# Fitting a nanobody to the helices of a Trichuris protein

The target, from the BEL12 AG transposon polyprotein of Trichuris: MTSPFTVAELDRALAACLISAQRECYPEEMSRLSSGKPLLARSKLLHLSPFIDKKGTMRAEGRIDRADLPYNARHPFILPRKHPLTDMIIDEAHRTLHHGSVEQTLCELRQQYWIPRSRQAVKKKVAR

The starting binder, a 122-residue nanobody: QVQLVESGGGLVQAGGSLRLSCAASGLTGYIKLLGWFRQAPGKEREFVAAILKGDYTVYADSVKGRFTISRDNSKNTQYLQMNSLKPEDTAVYYCAAYARGPSSGSRSKLYWGQGTQVTVSS

Predicted complex (target, then binder):
Amino acid sequence: MTSPFTVAELDRALAACLISAQRECYPEEMSRLSSGKPLLARSKLLHLSPFIDKKGTMRAEGRIDRADLPYNARHPFILPRKHPLTDMIIDEAHRTLHHGSVEQTLCELRQQYWIPRSRQAVKKKVAR
Amino acid sequence: QVQLVESGGGLVQAGGSLRLSCAASGLTGYIKLLGWFRQAPGKEREFVAAILKGDYTVYADSVKGRFTISRDNSKNTQYLQMNSLKPEDTAVYYCAAYARGPSSGSRSKLYWGQGTQVTVSS
């Protein structure tokens, strides 16, 4: 017997995976932000003004000043470019669009995620 | 129909070990994520561990170093080896799978099992 998955439970699973990937790929940023310290000047994430949300996940703050966008689009989750979680997320976005174009997949991903050099990462998932 | 069946729960002394198993059936596509969640009385369900494509594993901080998730693709079965068990590990443990079922079309869903009780006595 299986039960329907709740939104809250999906969010916790996603948050755990995001935090794990972020700690692996951005350990200095995660450590400093969790301690309330500013990022070092050499950080590749400095331009995003990242912050830690209530669930402990790193998000971008300096993304677009569009008040009409949902919270996740204004403050997307920061994902590392080369990581199995990022691969899974890109694959699901592409599949959900019935194997849509690179642009359609990027548009879907931008609803929740910021991925370094995302166009290049998406191109390897899209045929044609 | 999708079925996830947990086994291996029980009563164990603190410091002991248990191995949980979860068998999945009725899934039509590649399983993208297999995992475990747990729920202690009066608490919300919390993430324990997951295994993704390429055998990438993720663990909650509270179990890291003590629990090991693995899977056997030939049997559509995943395992949670739980060592150095503590009374705070007492919970119902739920198997989960993120995959496509027979009627889900192209969309993956997260499916749950019925749970298996793990009780760790001091």
């Amino acid at each position: 017997m299986t039960s329907p998955f709740t939104v809250a439970e999906l969010d916790r699973a996603l948050a755990a995976c995001l935090i794990s990937a972020q700690r692996e790929c951005y350990p200095e940023e995660m450590s400093r932000l969790s301690s309330g310290k500013p990022l070092l000047a050499r950080s590749k994430l400095l331009h995003l003004s990242p912050f830690i949300d209530k669930k402990g996940t790193m998000r971008a703050e300096g993304r677009i000043d569009r008040a009409d966008l949902p919270y996740n689009a204004r403050h997307p989750f920061i994902l590392p470019r080369k990581h199995p979680l990022t691969d899974m997320i890109i694959d699901e976005a592409h599949r959900t669009l019935h194997h849509g174009s690179v642009e359609q997949t990027l548009c879907e991903l931008r609803q929740q995620y910021w991925i370094p050099r995302s166009r290049q990462a998406v191109k390897k998932k899209v045929a044609r | 129909q999708v079925q996830l069946v947990e086994s291996g729960g029980g009563l164990v002394q603190a410091g002991g070990s248990l191995r949980l198993s979860c068998a999945a059936s009725g899934l039509t596509g590649y399983i993208k994520l297999l995992g475990w969640f747990r729920q202690a009385p009066g608490k919300e369900r919390e993430f324990v561990a997951a295994i993704l494509k390429g055998d990438y594993t993720v663990y909650a901080d509270s179990v890291k170093g003590r629990f090991t998730i693995s899977r056997d693709n030939s049997k559509n079965t995943q395992y949670l080896q739980m060592n150095s068990l503590k009374p705070e590990d007492t919970a119902v443990y739920y198997c989960a799978a993120y995959a496509r079922g027979p009627s889900s079309g192209s969309r993956s869903k997260l499916y749950w099992g019925q749970g298996t009780q793990v009780t760790v006595s001091s």

The site on the target is mostly helical. Phe5, Leu10, Ala13, Ala16, Leu85 and Met88 offer nonpolar surface, flanked by charged residues such as Glu9, Arg12, Glu24, Glu92 and Arg95. The nanobody meets it with both its CDR loops and its framework. Numbering is sequential along each chain, not an antibody scheme.

All structures and binding effects here are computed and would need experiments to confirm them. Each candidate adds mutations to the template, the best design so far, and is compared with it.

## CDR3 and its neighboring loops

What does Y98D do in CDR3?

Result: It is predicted to improve binding and becomes the template. The binder's Tyr98 rests against the target's Glu92, whereas Asp98 has no steady partner. Binder Ser108 loses its hydrogen bond to Glu92, but binder Tyr30 now meets target Arg95, and binder Arg45 hydrogen-bonds to the backbone of target Ser3 and Pro4. The benefit may therefore be indirect.

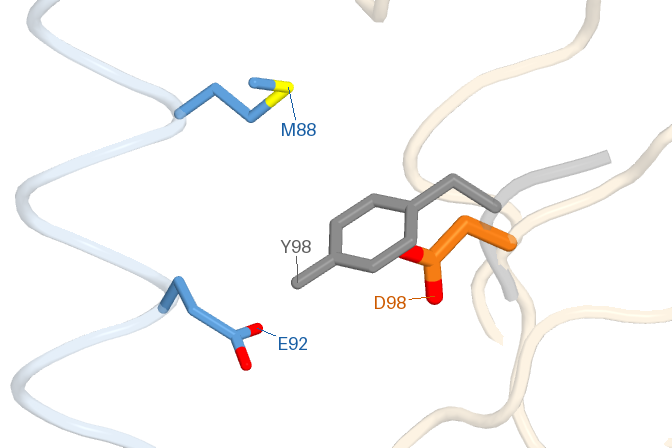
Y98D near target Met88 and Glu92, with the old side chain gray, the new one orange and target residues blue. The close-ups each come from a single predicted structure, whose polar contacts are dashed; the text follows the consensus of the predictions, so the two can differ.

What about Y30R and L33I in CDR1, with L52F in CDR2?

Result: The candidate is far inferior by the score. Arg30 gives up the tyrosine's contact with the target's Arg95, an unpromising neighbor for another positive charge. Phe52 keeps target Met88 but trades Leu85 for Cys17, while position 33 has no steady contact either way. No single mutation can be blamed.

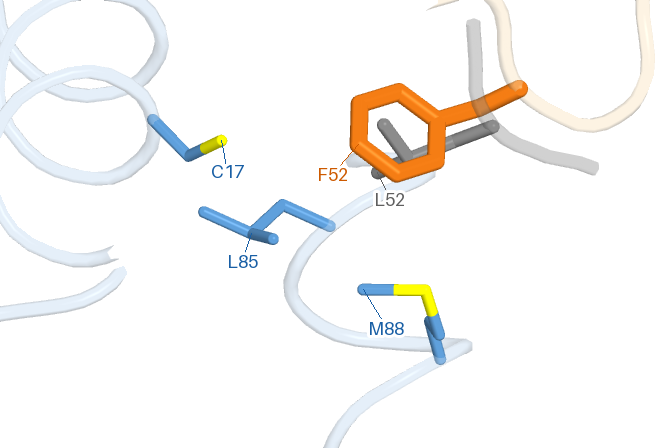
L52F beside target Cys17, Leu85 and Met88.

How does L110A fare in CDR3?

Result: It is predicted to weaken binding. Leu110 lies against the target's Phe5, while the shorter alanine meets Val7 and Leu10 instead. Binder Tyr56 also loses a hydrogen bond to target His83. These losses may outweigh a new salt bridge from binder Arg100 to target Glu92.

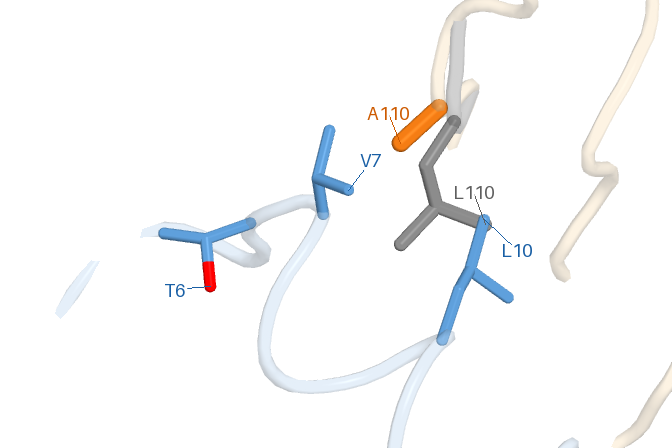
L110A near target Thr6, Val7 and Leu10, with the old binder laid onto the new pose.

## CDR1, CDR2 and the helical face

What happens with K32Y in CDR1?

Result: This mutation is predicted to impair binding. Tyrosine covers the target's Met88 and Glu92 but cannot reproduce the lysine's salt bridge to Glu92. A second bridge, from binder Glu44 to target Arg12, also disappears, so the cost need not be local.

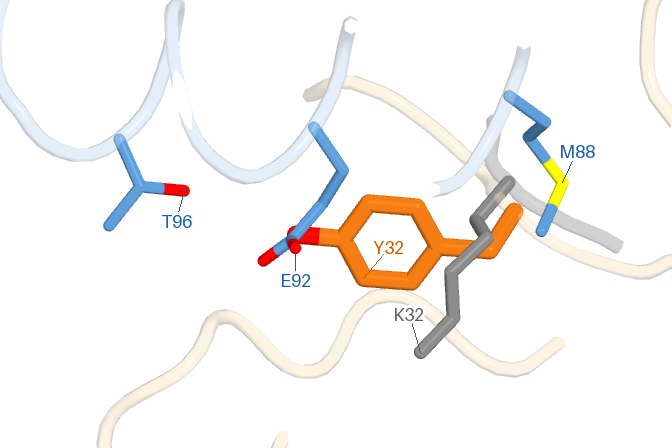
K32Y near target Met88, Glu92 and Thr96, with the old binder laid onto the new pose.

How do L33V, K53V and V58F work together?

Result: By the score, they are far inferior to the template. Val58 sits against the target's Ala16, Cys17 and Ser20, where a phenylalanine ring might be crowded; Leu33 and Lys53 have little contact to lose. The candidate cannot be placed reliably on the target, so crowding remains a guess.

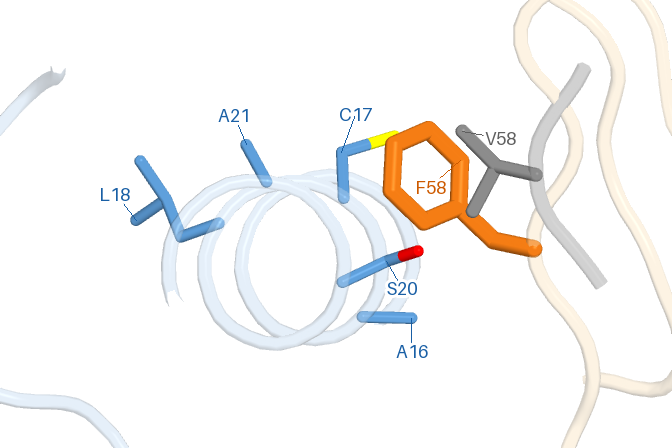
V58F with target Ala16, Cys17, Ser20 and Ala21.

And L52I, D55G and V58A, all in CDR2?

Result: The trio is predicted to strengthen binding and is carried forward. Ile52 adds the target's Cys17 to the leucine's partners, Leu85 and Met88. Ala58 keeps only Cys17, and position 55 has no steady contact before or after. The nanobody shifts, bringing its Leu33 onto target Ala13 and its Phe37 onto Glu9 and Leu10, while its Glu44 leaves Arg12. A smaller residue at 58 may permit this reseating, but its share is unknown.

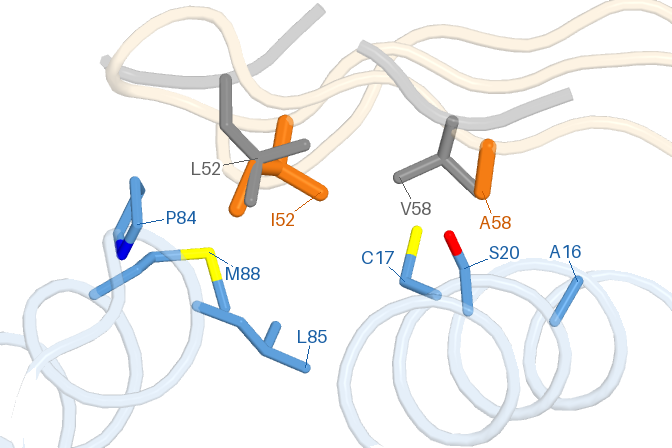
L52I and V58A among target Ala16, Cys17, Ser20, Leu85 and Met88.

What does K32Y do on this template?

Result: Predicted binding is about unchanged, and the template stays. Tyrosine again touches the target's Met88 and Glu92 without the salt bridge, so that bridge appears dispensable here. This time there is no Glu44 bridge to target Arg12 left to lose, which might explain the difference.

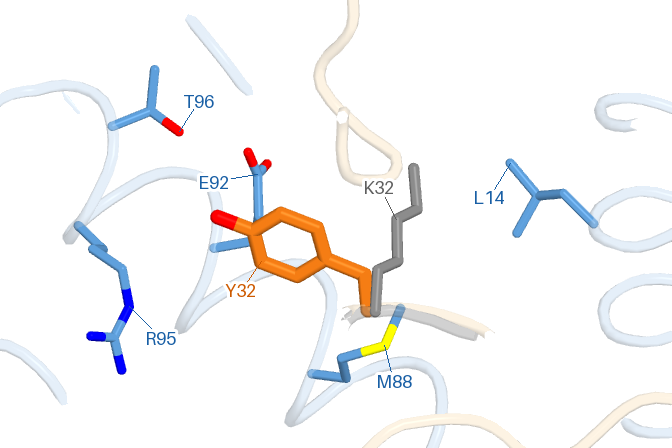
K32Y beside target Met88, Glu92 and Arg95.

Does T57A matter in CDR2?

Result: The score finds little difference, and it is not kept. Threonine and alanine both just graze the target's Ser20, suggesting that the hydroxyl contributes little.

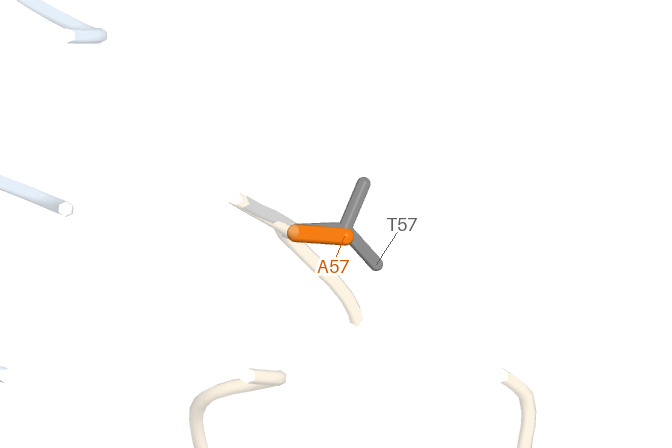
T57A, with no target residue near enough to be drawn.

What follows from I52P and A58Y, plus G105Q in CDR3?

Result: The set is predicted to impair binding severely. Pro52 retains the target's Met88 but loses Cys17 and Leu85. Tyr58 spreads across Cys17, Ser20 and Leu85, while binder Tyr56 loses its packing on Ser20 and its hydrogen bond to the Ala21 backbone. Gln105 only brushes target Val7. The added ring may displace Tyr56, though proline could also distort the loop.

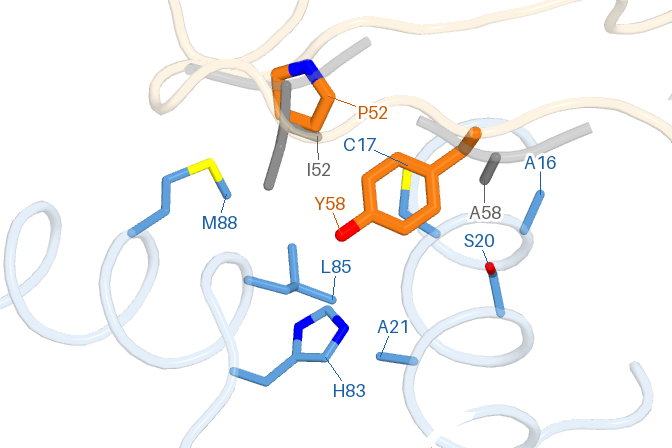
A58Y and I52P among target Cys17, Ser20, Ala21, Leu85 and Met88.

## Around the edges of the site

What is the effect of K53R in CDR2?

Result: Predicted binding holds level, leaving the template in place. Arginine leans on the target's Met88, which lysine hardly reaches, but brings its positive charge near Arg95. Packing and repulsion may cancel.

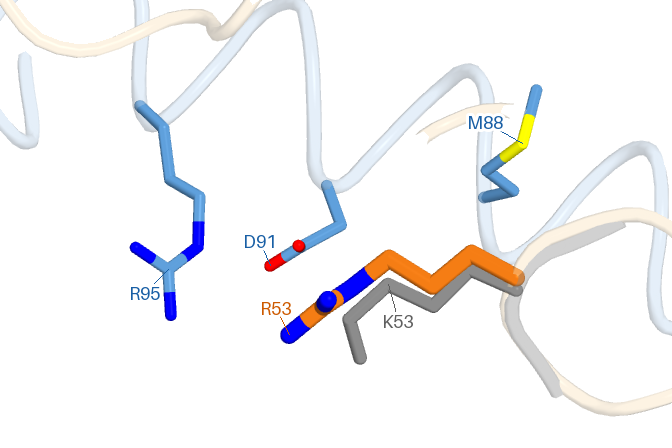
K53R near target Met88, Asp91 and Arg95.

How does L110A behave in the shifted pose?

Result: It ties roughly with the template by the score and is set aside. Leu110 now contacts the target's Val7 and Leu10, and alanine keeps only a faint touch on Leu10. Binder Asp98 moves against Leu10, perhaps compensating. Unlike before, the leucine has no Phe5 contact to surrender.

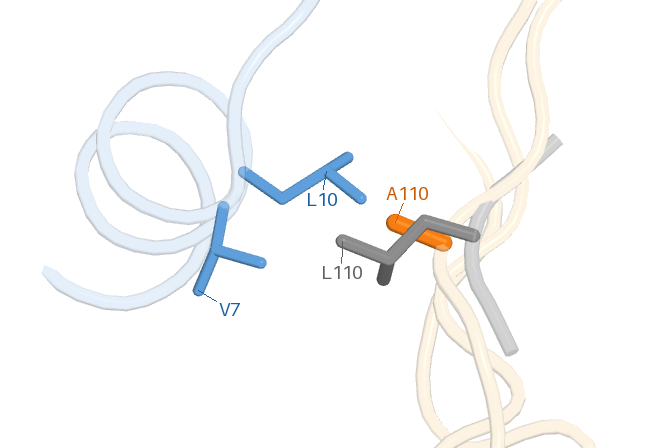
L110A beside target Val7 and Leu10.

What does G54S do in CDR2?

Result: No real change in binding is predicted, so it is not retained. Serine hydrogen-bonds to the backbone of the target's Pro84, where glycine has no steady contact. Possibly offsetting this, binder Tyr30 leaves target Arg95 and binder Lys53 approaches that like charge.

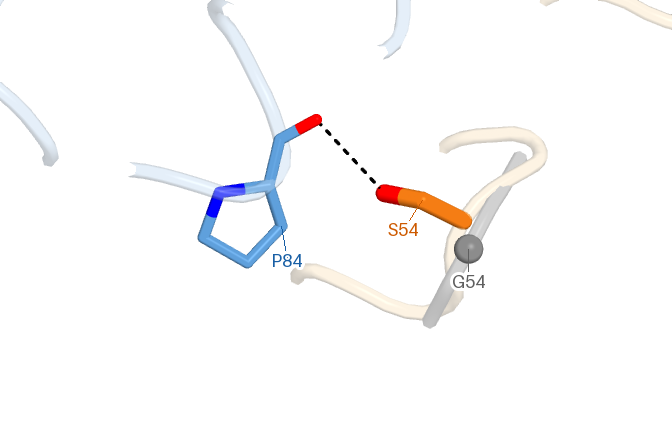
G54S next to target Pro84.

## The loops facing Met88 and Glu92

What comes of K32R, I52Q and Y56F?

Result: They are predicted to weaken binding greatly. Arg32 preserves the salt bridge to the target's Glu92 but leaves Met88. Polar Gln52 loses Cys17 and Leu85. Phe56 still packs against the target, but the tyrosine's hydrogen bonds to Ser20, Glu24 and the Ala21 backbone vanish. Either CDR2 mutation could plausibly do harm, and neither is tested alone.

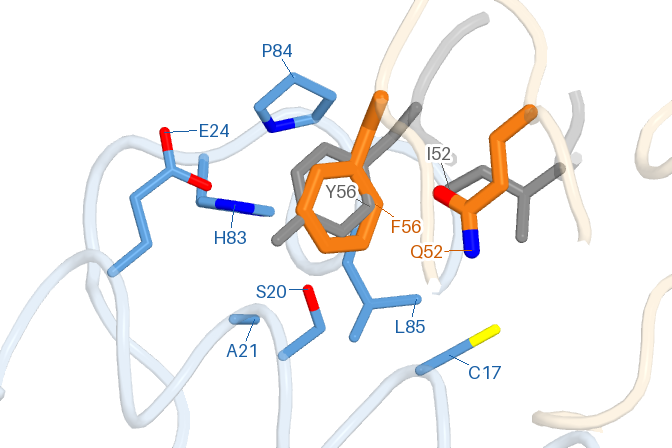
Y56F and I52Q among target Cys17, Ser20, Ala21, Glu24 and Leu85.

What if K32Y, K53R and L110A are combined?

Result: Together they are about level by the score, as each is separately on this template, which stays. Tyr32 keeps the target's Met88 but loses Glu92, Arg53 skims Met88, and Ala110 holds Leu10 without Val7. A new contact between binder Pro102 and target Ile89 may offset some losses.

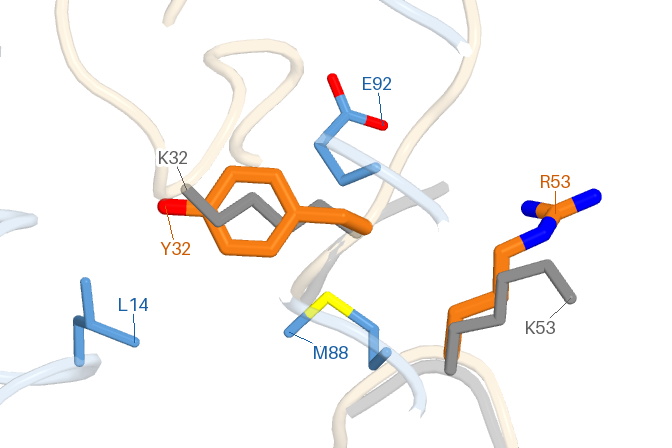
K32Y and K53R near target Leu14, Met88 and Glu92.

And K32Y and K53R with G101D in CDR3?

Result: This candidate is superior by the score and becomes the template. Tyr32 rests on the target's Glu92 without a salt bridge, Arg53 lies near Arg95, and position 101 has no steady contact before or after. Binder Leu33 gains target Leu10 and Leu14, and binder Ala50 gains Ala13, although Ile52 loses Cys17 and Met88. Better nonpolar packing may be the reason, but G101D is never tried alone and cannot take sole credit.

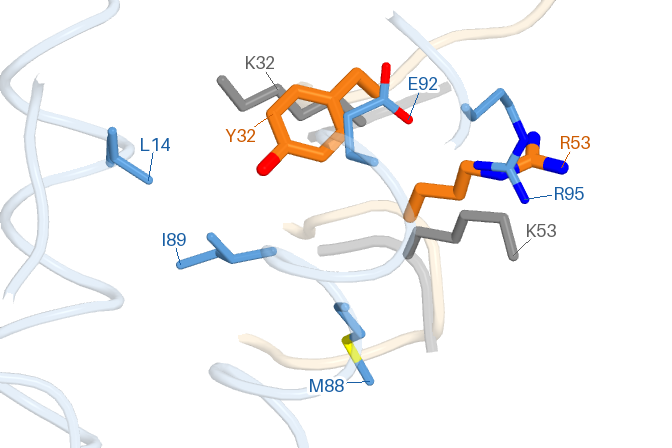
K32Y and K53R near target Met88, Ile89, Glu92 and Arg95.

## What the target asks of a binder

The best design carries K32Y, L52I, K53R, D55G, V58A, Y98D and G101D. It is far superior to the start by the score, with a confidently predicted interface.

Its sequence: QVQLVESGGGLVQAGGSLRLSCAASGLTGYIYLLGWFRQAPGKEREFVAAIIRGGYTAYADSVKGRFTISRDNSKNTQYLQMNSLKPEDTAVYYCAADARDPSSGSRSKLYWGQGTQVTVSS

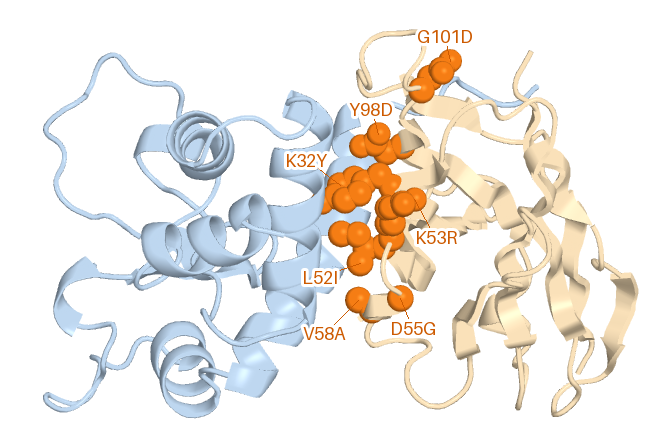
The final complex, with the target pale blue, the binder pale orange and side chains that differ from the start as orange spheres.

The predictions favor nonpolar coverage of the target's Phe5, Leu10, Ala13, Leu14 and Ala16, supplied by binder Leu33, Phe37, Phe47, Leu110 and Trp112. In CDR2, they favor an aliphatic residue at 52 against target Leu85, a small one at 58 against Cys17, and tyrosine at 56, whose ring packs while its hydrogen bonds reach Ser20 and Glu24.

Polar contacts complete the modelled interface. Binder Arg45 pairs with target Glu9 and the nearby backbone, Asp61 with Arg23, and Arg100 with Glu92, which Tyr30 also hydrogen-bonds. The predictions prefer aspartate to tyrosine at binder position 98, while the value of Lys32 and Leu110 depends on the template.

The predictions argue against aromatic bulk at 58, phenylalanine, proline or glutamine at 52, arginine at 30, and removing the Tyr56 hydroxyl. Each appears only within a group of mutations, so these are cautions rather than established causes.